# Mutations at the interface of a minibinder for HPr

The target is the bacterial phosphocarrier protein HPr: MKEVFQVHVKNSMGLHTRPATVIVKLLQNCKSSVHFTCRKETVNAKSVLGILMLAAPKNSKIIVTVDGGDAEQTKFKLIEAFENKFWEA

The starting design is a helical minibinder of 67 residues: NISQIPEMQKEAIREIAHQFGKSNIEELEDYLEYLKRLKEELDDPGERRYVQIQIEDAEEAIEELRN

Predicted complex (target, then binder):
Amino acid sequence: MKEVFQVHVKNSMGLHTRPATVIVKLLQNCKSSVHFTCRKETVNAKSVLGILMLAAPKNSKIIVTVDGGDAEQTKFKLIEAFENKFWEA
Amino acid sequence: NISQIPEMQKEAIREIAHQFGKSNIEELEDYLEYLKRLKEELDDPGERRYVQIQIEDAEEAIEELRN
């Protein structure tokens, strides 16, 4: 199963190390492949350093591609995390 | 005015991320080592502090991923 959807970076400092770590932890048991695409660059969303390479600032549009058996569940987890700014204090 | 440090870090991240077979913790440990060496080469206190914050963030990420 394949899900392709859009999220937006709401964090003031963008997708820096702390949001990247939250994303990777959220995906630790995810069986689907997950990729983020921003400004023509695509990275493996299961890699903290991969996410950091995007250097996605606040208000960036990110296209998420999830491919695997748990794609729909993974989609909703990711949407929730982006909407909640990765629960940063 | 514009520091070259973010561009240098981005290139180092790219080289580390192209390696096969490494876990997130292994990649972060390589990046942490790079950051420590970079800090030692810097003379400017502001730049050293900027890199120190990134060192601390990488250390926290490694610990978080182990738990």

The site on HPr pairs a hydrophobic patch, formed by V48, L49 and M53, with a more polar helix bearing T17, R18, T21 and K25. The binder's first two helices cover the patch, and its third lies against the polar helix. All structures and effects on binding described here are computed rather than measured, and may be mistaken.

Each variant is made from, and compared with, the current lead, initially the starting design. Below, residues belong to the binder unless assigned to HPr.

## L28F

With L28F, in helix 2, predicted affinity falls sharply. Leucine rests against HPr V48, whereas phenylalanine also reaches HPr T17, L49 and L52, and L65 gains contact with HPr V48. These added contacts do not explain the loss, though the rigid ring may fit poorly between the two proteins.

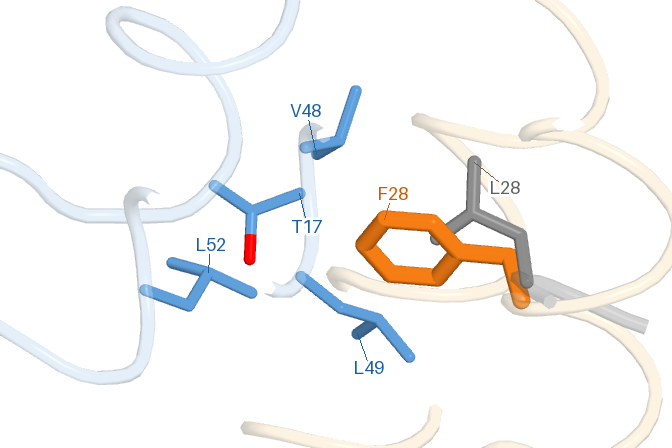
L28F beside HPr T17, V48, L49 and L52, with the old side chain in gray, the new one in orange and target residues in blue. Only one of the repeated predictions is pictured each time, with dashes for its possible hydrogen bonds; the text counts only contacts that most of the models share.

## L28W and A61Q

The variant combining L28W and A61Q is expected to be a much weaker binder. In the current lead, L28 meets HPr V48 and A61, in helix 3, meets HPr T21; the variant cannot be placed reliably. Either larger side chain could crowd the interface.

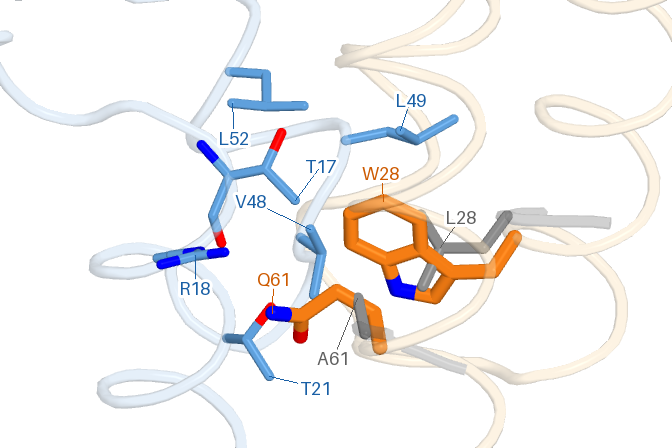
L28W and A61Q laid onto the earlier design's pose, with HPr T17, R18, T21, V48, L49 and L52.

## D57F

D57F, in helix 3, is predicted to be very damaging. The aspartate lies against HPr T17, and with phenylalanine no dependable binding arrangement emerges. A bulky, uncharged ring may be ill suited to this polar stretch.

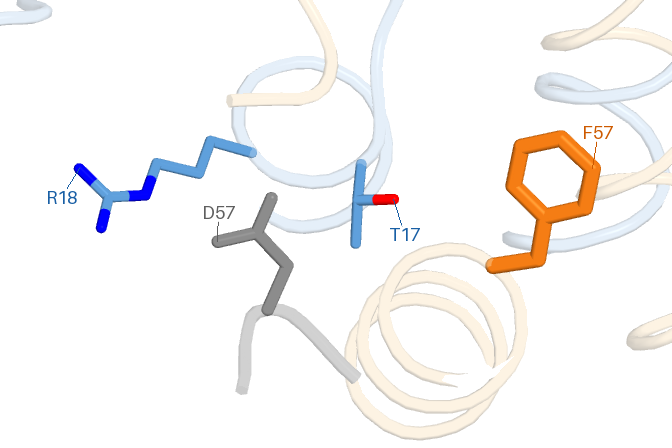
D57F superimposed on the earlier design's pose, near HPr T17 and R18.

## E27I

After E27I, in helix 2, the modelled interface deteriorates severely. Glutamate contacts HPr L49, but the isoleucine variant's position on the target is uncertain. Although isoleucine seems a natural partner for leucine, its branching close to the backbone may be awkward here.

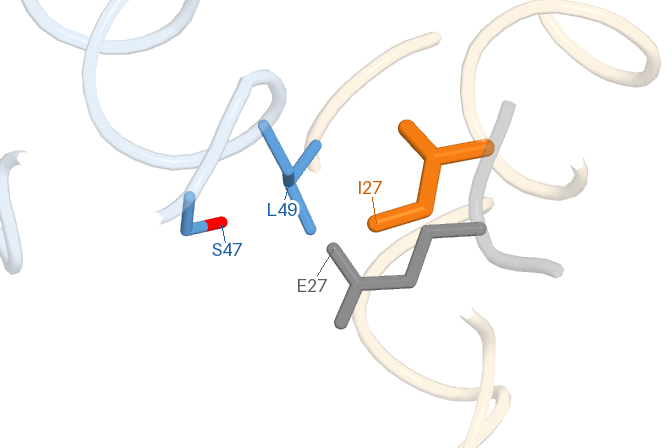
E27I alongside HPr S47 and L49.

## N24Y and L28M

Together, N24Y and L28M are predicted to diminish binding greatly. N24, in helix 2, hydrogen-bonds to the backbone of HPr K46 and V48; tyrosine instead bonds to HPr N44 and leans on HPr K46 and S47. M28 touches HPr L49 as well as V48, and L65 reaches HPr V24. The lost backbone bonds are a plausible cause, but the mutations' effects cannot be separated.

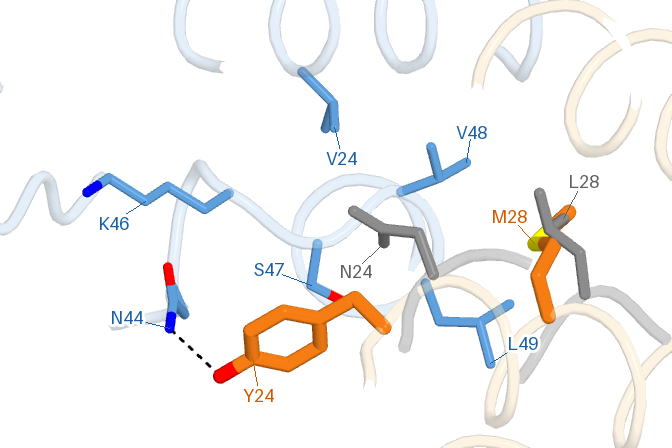
N24Y and L28M with HPr V24, N44, K46, S47, V48 and L49.

## L65I

L65I, near the end of helix 3, lowers predicted affinity. Leucine sits against HPr T21, while isoleucine only grazes HPr T21 and V48. Since the two are isomers, shape probably matters here more than hydrophobicity.

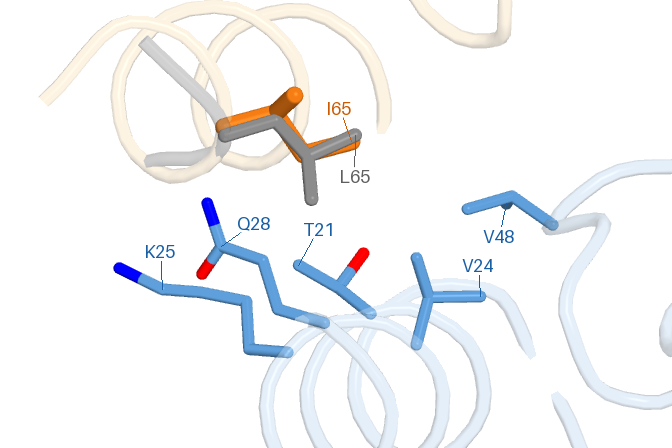
L65I facing HPr T21, V24, K25, Q28 and V48.

## N24Q and D57T

With N24Q and D57T, predicted affinity falls steeply. Glutamine keeps the backbone hydrogen bond to HPr K46 but loses that to HPr V48, while threonine preserves the contact with HPr T17. The longer amide may be out of register, though removing the charge at position 57 could also contribute.

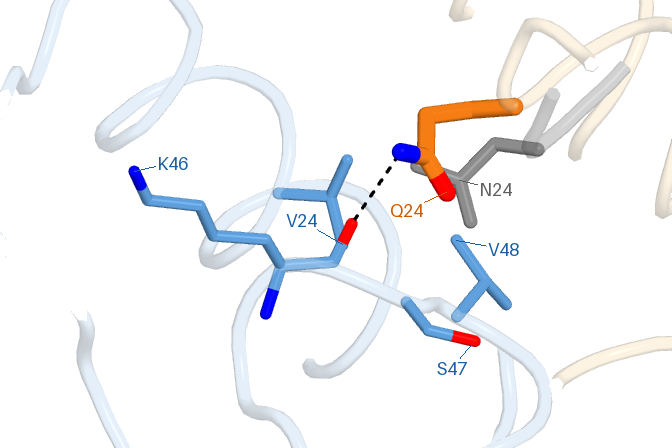
N24Q near HPr V24, K46, S47 and V48.

## N24D

The N24D variant is expected to be a weaker binder. Aspartate touches HPr S47 and V48 and retains the backbone bond to the latter, but the bond to HPr K46 disappears, as does the contact of L65 with HPr T21. Asparagine's side chain both donates and accepts hydrogen bonds, whereas aspartate's only accepts, which may explain the decline.

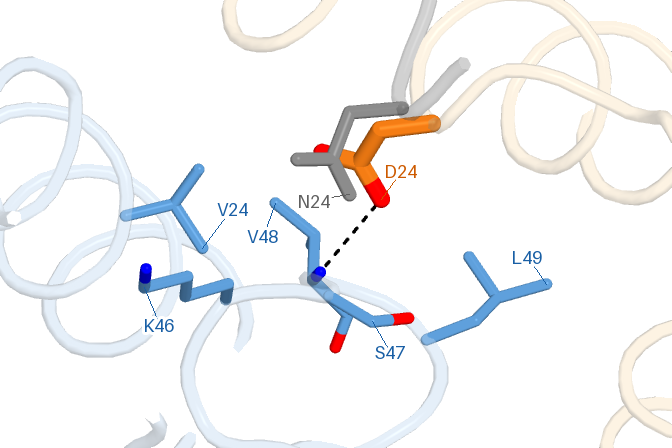
N24D with HPr V24, K46, S47, V48 and L49.

## D57L

D57L is predicted to diminish binding severely. Aspartate's contact with HPr T17 gives way to a complex that cannot be modelled with confidence. As leucine fares like phenylalanine, the difficulty seems to extend beyond aromatic rings.

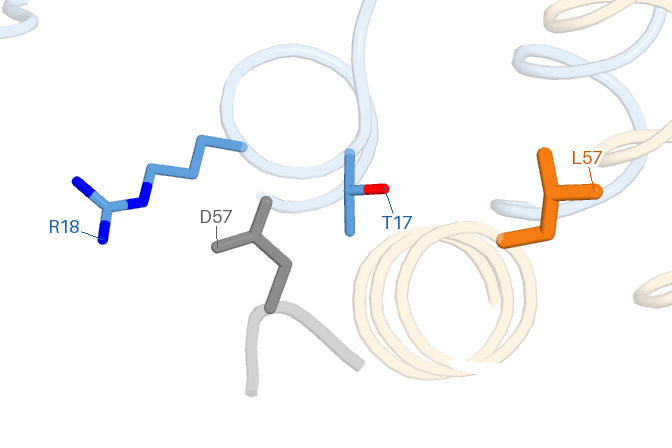
D57L laid onto the earlier design's pose, beside HPr T17 and R18.

## N24F

For N24F, the modelled interface deteriorates drastically. Phenylalanine's side chain cannot reproduce the hydrogen bonds to the backbone of HPr K46 and V48, and no trustworthy placement is found. This suggests that asparagine helps to anchor helix 2.

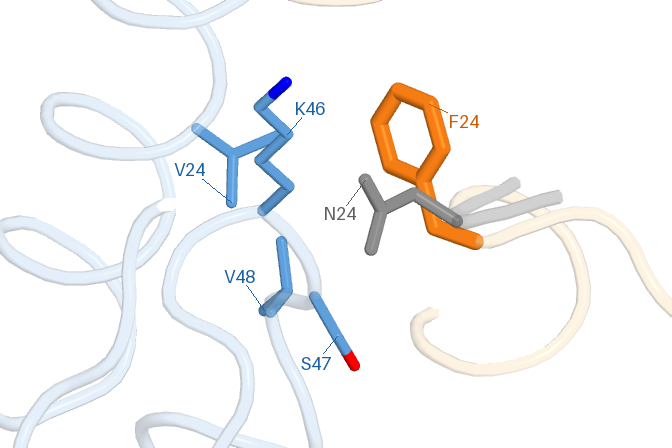
N24F next to HPr V24, K46, S47 and V48.

## D57L and L65A

Pairing D57L with L65A is predicted to be highly damaging. The original residues contact HPr T17 and T21, respectively, whereas the variant's docking is unresolved. D57L alone already incurs a large loss, so little can be inferred about the alanine.

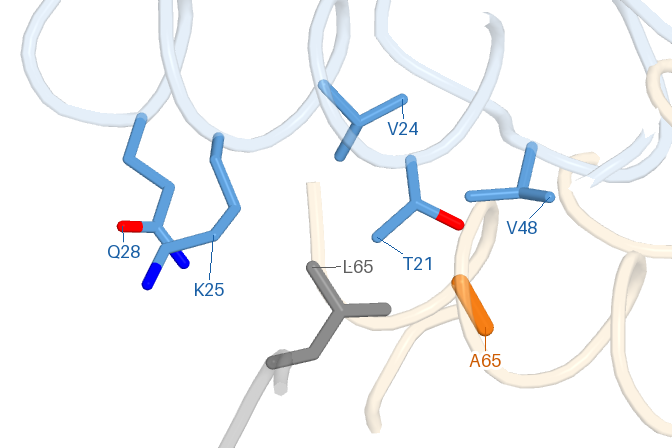
L65A superimposed on the earlier design's pose, with HPr T21, V24, K25, Q28 and V48.

## E64M

E64M, in helix 3, is predicted to boost binding and gives the new current lead. Methionine keeps glutamate's contact with HPr T21 and the backbone hydrogen bond to HPr K25, but trades the salt bridge with that lysine for packing against it. Exposed salt bridges often contribute little, and covering the lysine's hydrocarbon stem may be worth more.

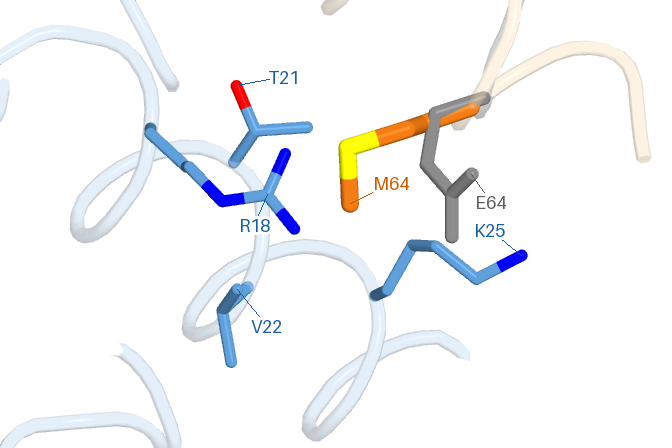
E64M beside HPr R18, T21, V22 and K25.

## D57S

When D57S is added, predicted affinity falls far below that of the current lead. Aspartate contacts HPr T17, but serine leaves the binding geometry in doubt. A small polar residue thus seems insufficient; aspartate's charge, near HPr R18, may matter, although no salt bridge between them is modelled.

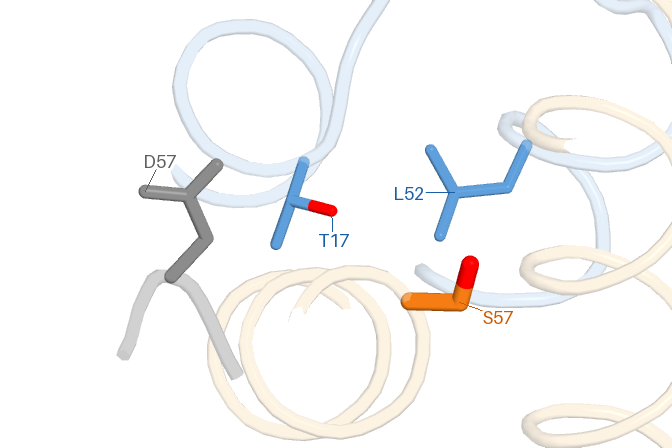
D57S laid onto the earlier design's pose, with HPr T17 and L52.

## E27Q and A58T

E27Q and A58T are jointly predicted to be advantageous, and both join E64M in the current lead. Glutamine maintains the contact with HPr L49, while position 58, in helix 3, still only brushes HPr T17. Elsewhere, L28 gains contact with HPr L49 and M64 stops packing against HPr K25. These shifts do not clearly explain the gain, and neither mutation can be credited alone.

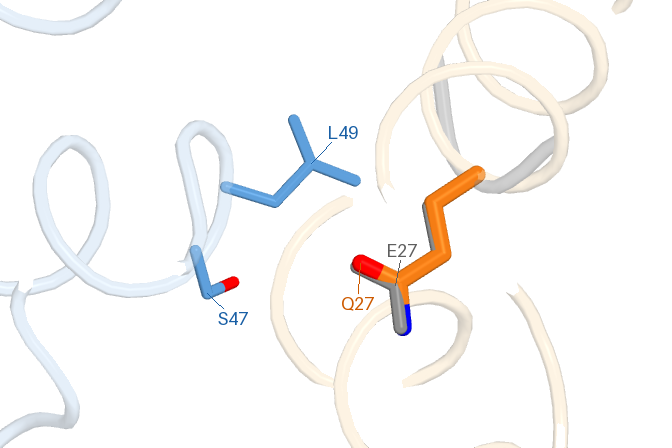
E27Q near HPr S47 and L49.

## Q27W

Q27W yields what is expected to be a far weaker binder. Where glutamine meets HPr L49, tryptophan spreads across HPr V48, L49 and L52. N24 gains packing against HPr V48, as do M64 and L65 against HPr K25. However, R14 loses HPr M53, and I16 and L28 lose HPr L49, suggesting that the large ring displaces its neighbours from the patch.

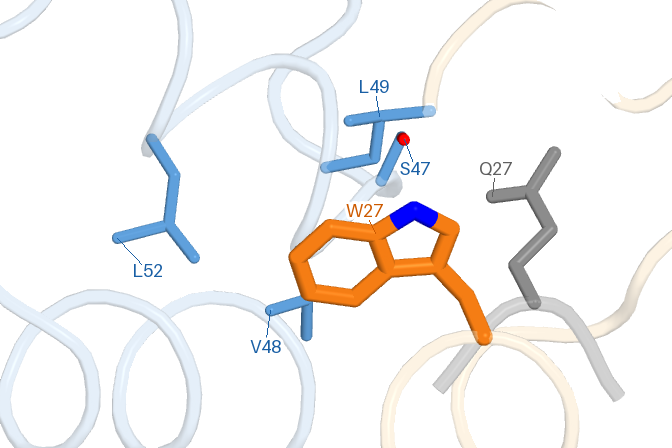
Q27W with HPr S47, V48, L49 and L52.

## E60D

E60D, in helix 3, is predicted to be tolerated, with essentially no change, and is not carried forward. The shorter side chain loses the salt bridge to HPr R18 and finds no lasting partner, while L28 loses contact with HPr L49. That salt bridge therefore appears dispensable.

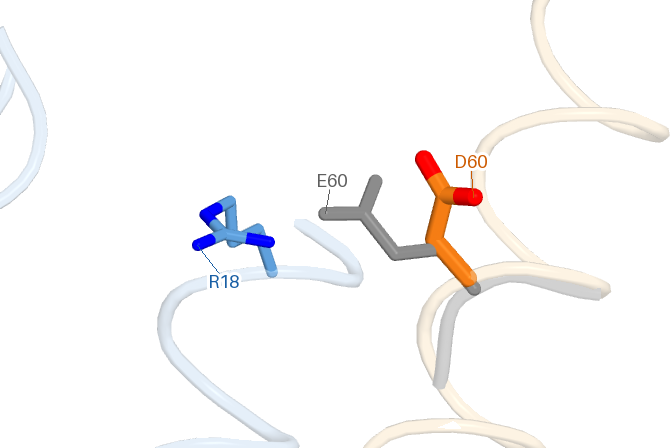
E60D and HPr R18.

## A17L

With A17L, in helix 1, predicted affinity rises, and the mutation is retained. Alanine scarcely reaches HPr L49 and M53, whereas leucine settles against HPr L49, and K10 gains contact with HPr M53. The larger aliphatic side chain probably fills spare room over the hydrophobic patch.

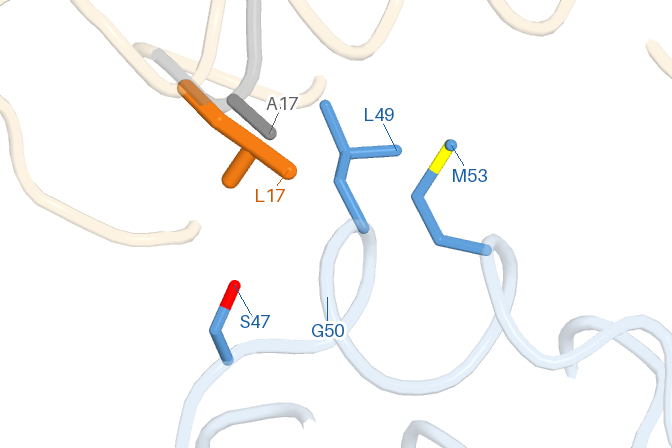
A17L beside HPr S47, L49, G50 and M53.

## The design with A17L, E27Q, A58T and E64M

The best design overall has this sequence: NISQIPEMQKEAIREILHQFGKSNIEQLEDYLEYLKRLKEELDDPGERRYVQIQIEDTEEAIEMLRN

It is expected to bind far more strongly than the starting design, and its interface is modelled with confidence. Beyond the helices, I2 and S3 in the N-terminal loop touch HPr H16 and P57, respectively.

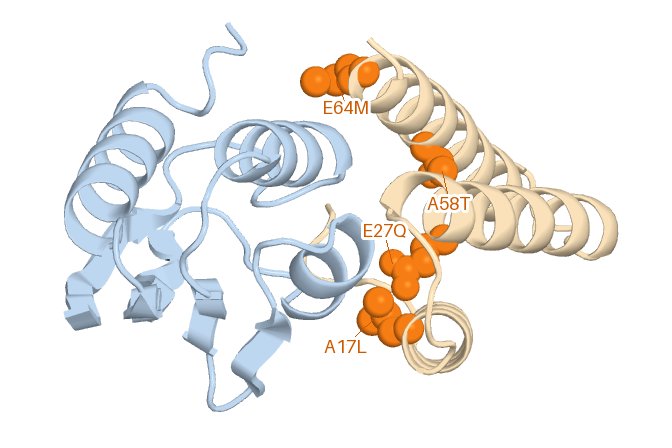
The final complex, with HPr in pale blue, the binder in pale orange and side chains that differ from the start as orange spheres.

The predictions favor a binder that covers HPr V48, L49 and M53 with largely aliphatic side chains: I13, I16, L17 and L28, supported by Y31, K10 and R14. Beside this patch, they favor asparagine at position 24, bonded to the backbone of HPr K46 and V48. Along the target's polar helix, the preferred residues are aspartate at 57 against HPr T17, and alanine at 61, methionine at 64 and leucine at 65 around HPr T21 and K25. Glutamine at 27 and threonine at 58 are supported only as a pair, and salt bridges from positions 60 and 64 appear unnecessary.

The predictions argue against replacing N24 or D57, putting isoleucine at 27 or 65, or placing aromatic rings at 27 or 28, even when those rings touch more of the target.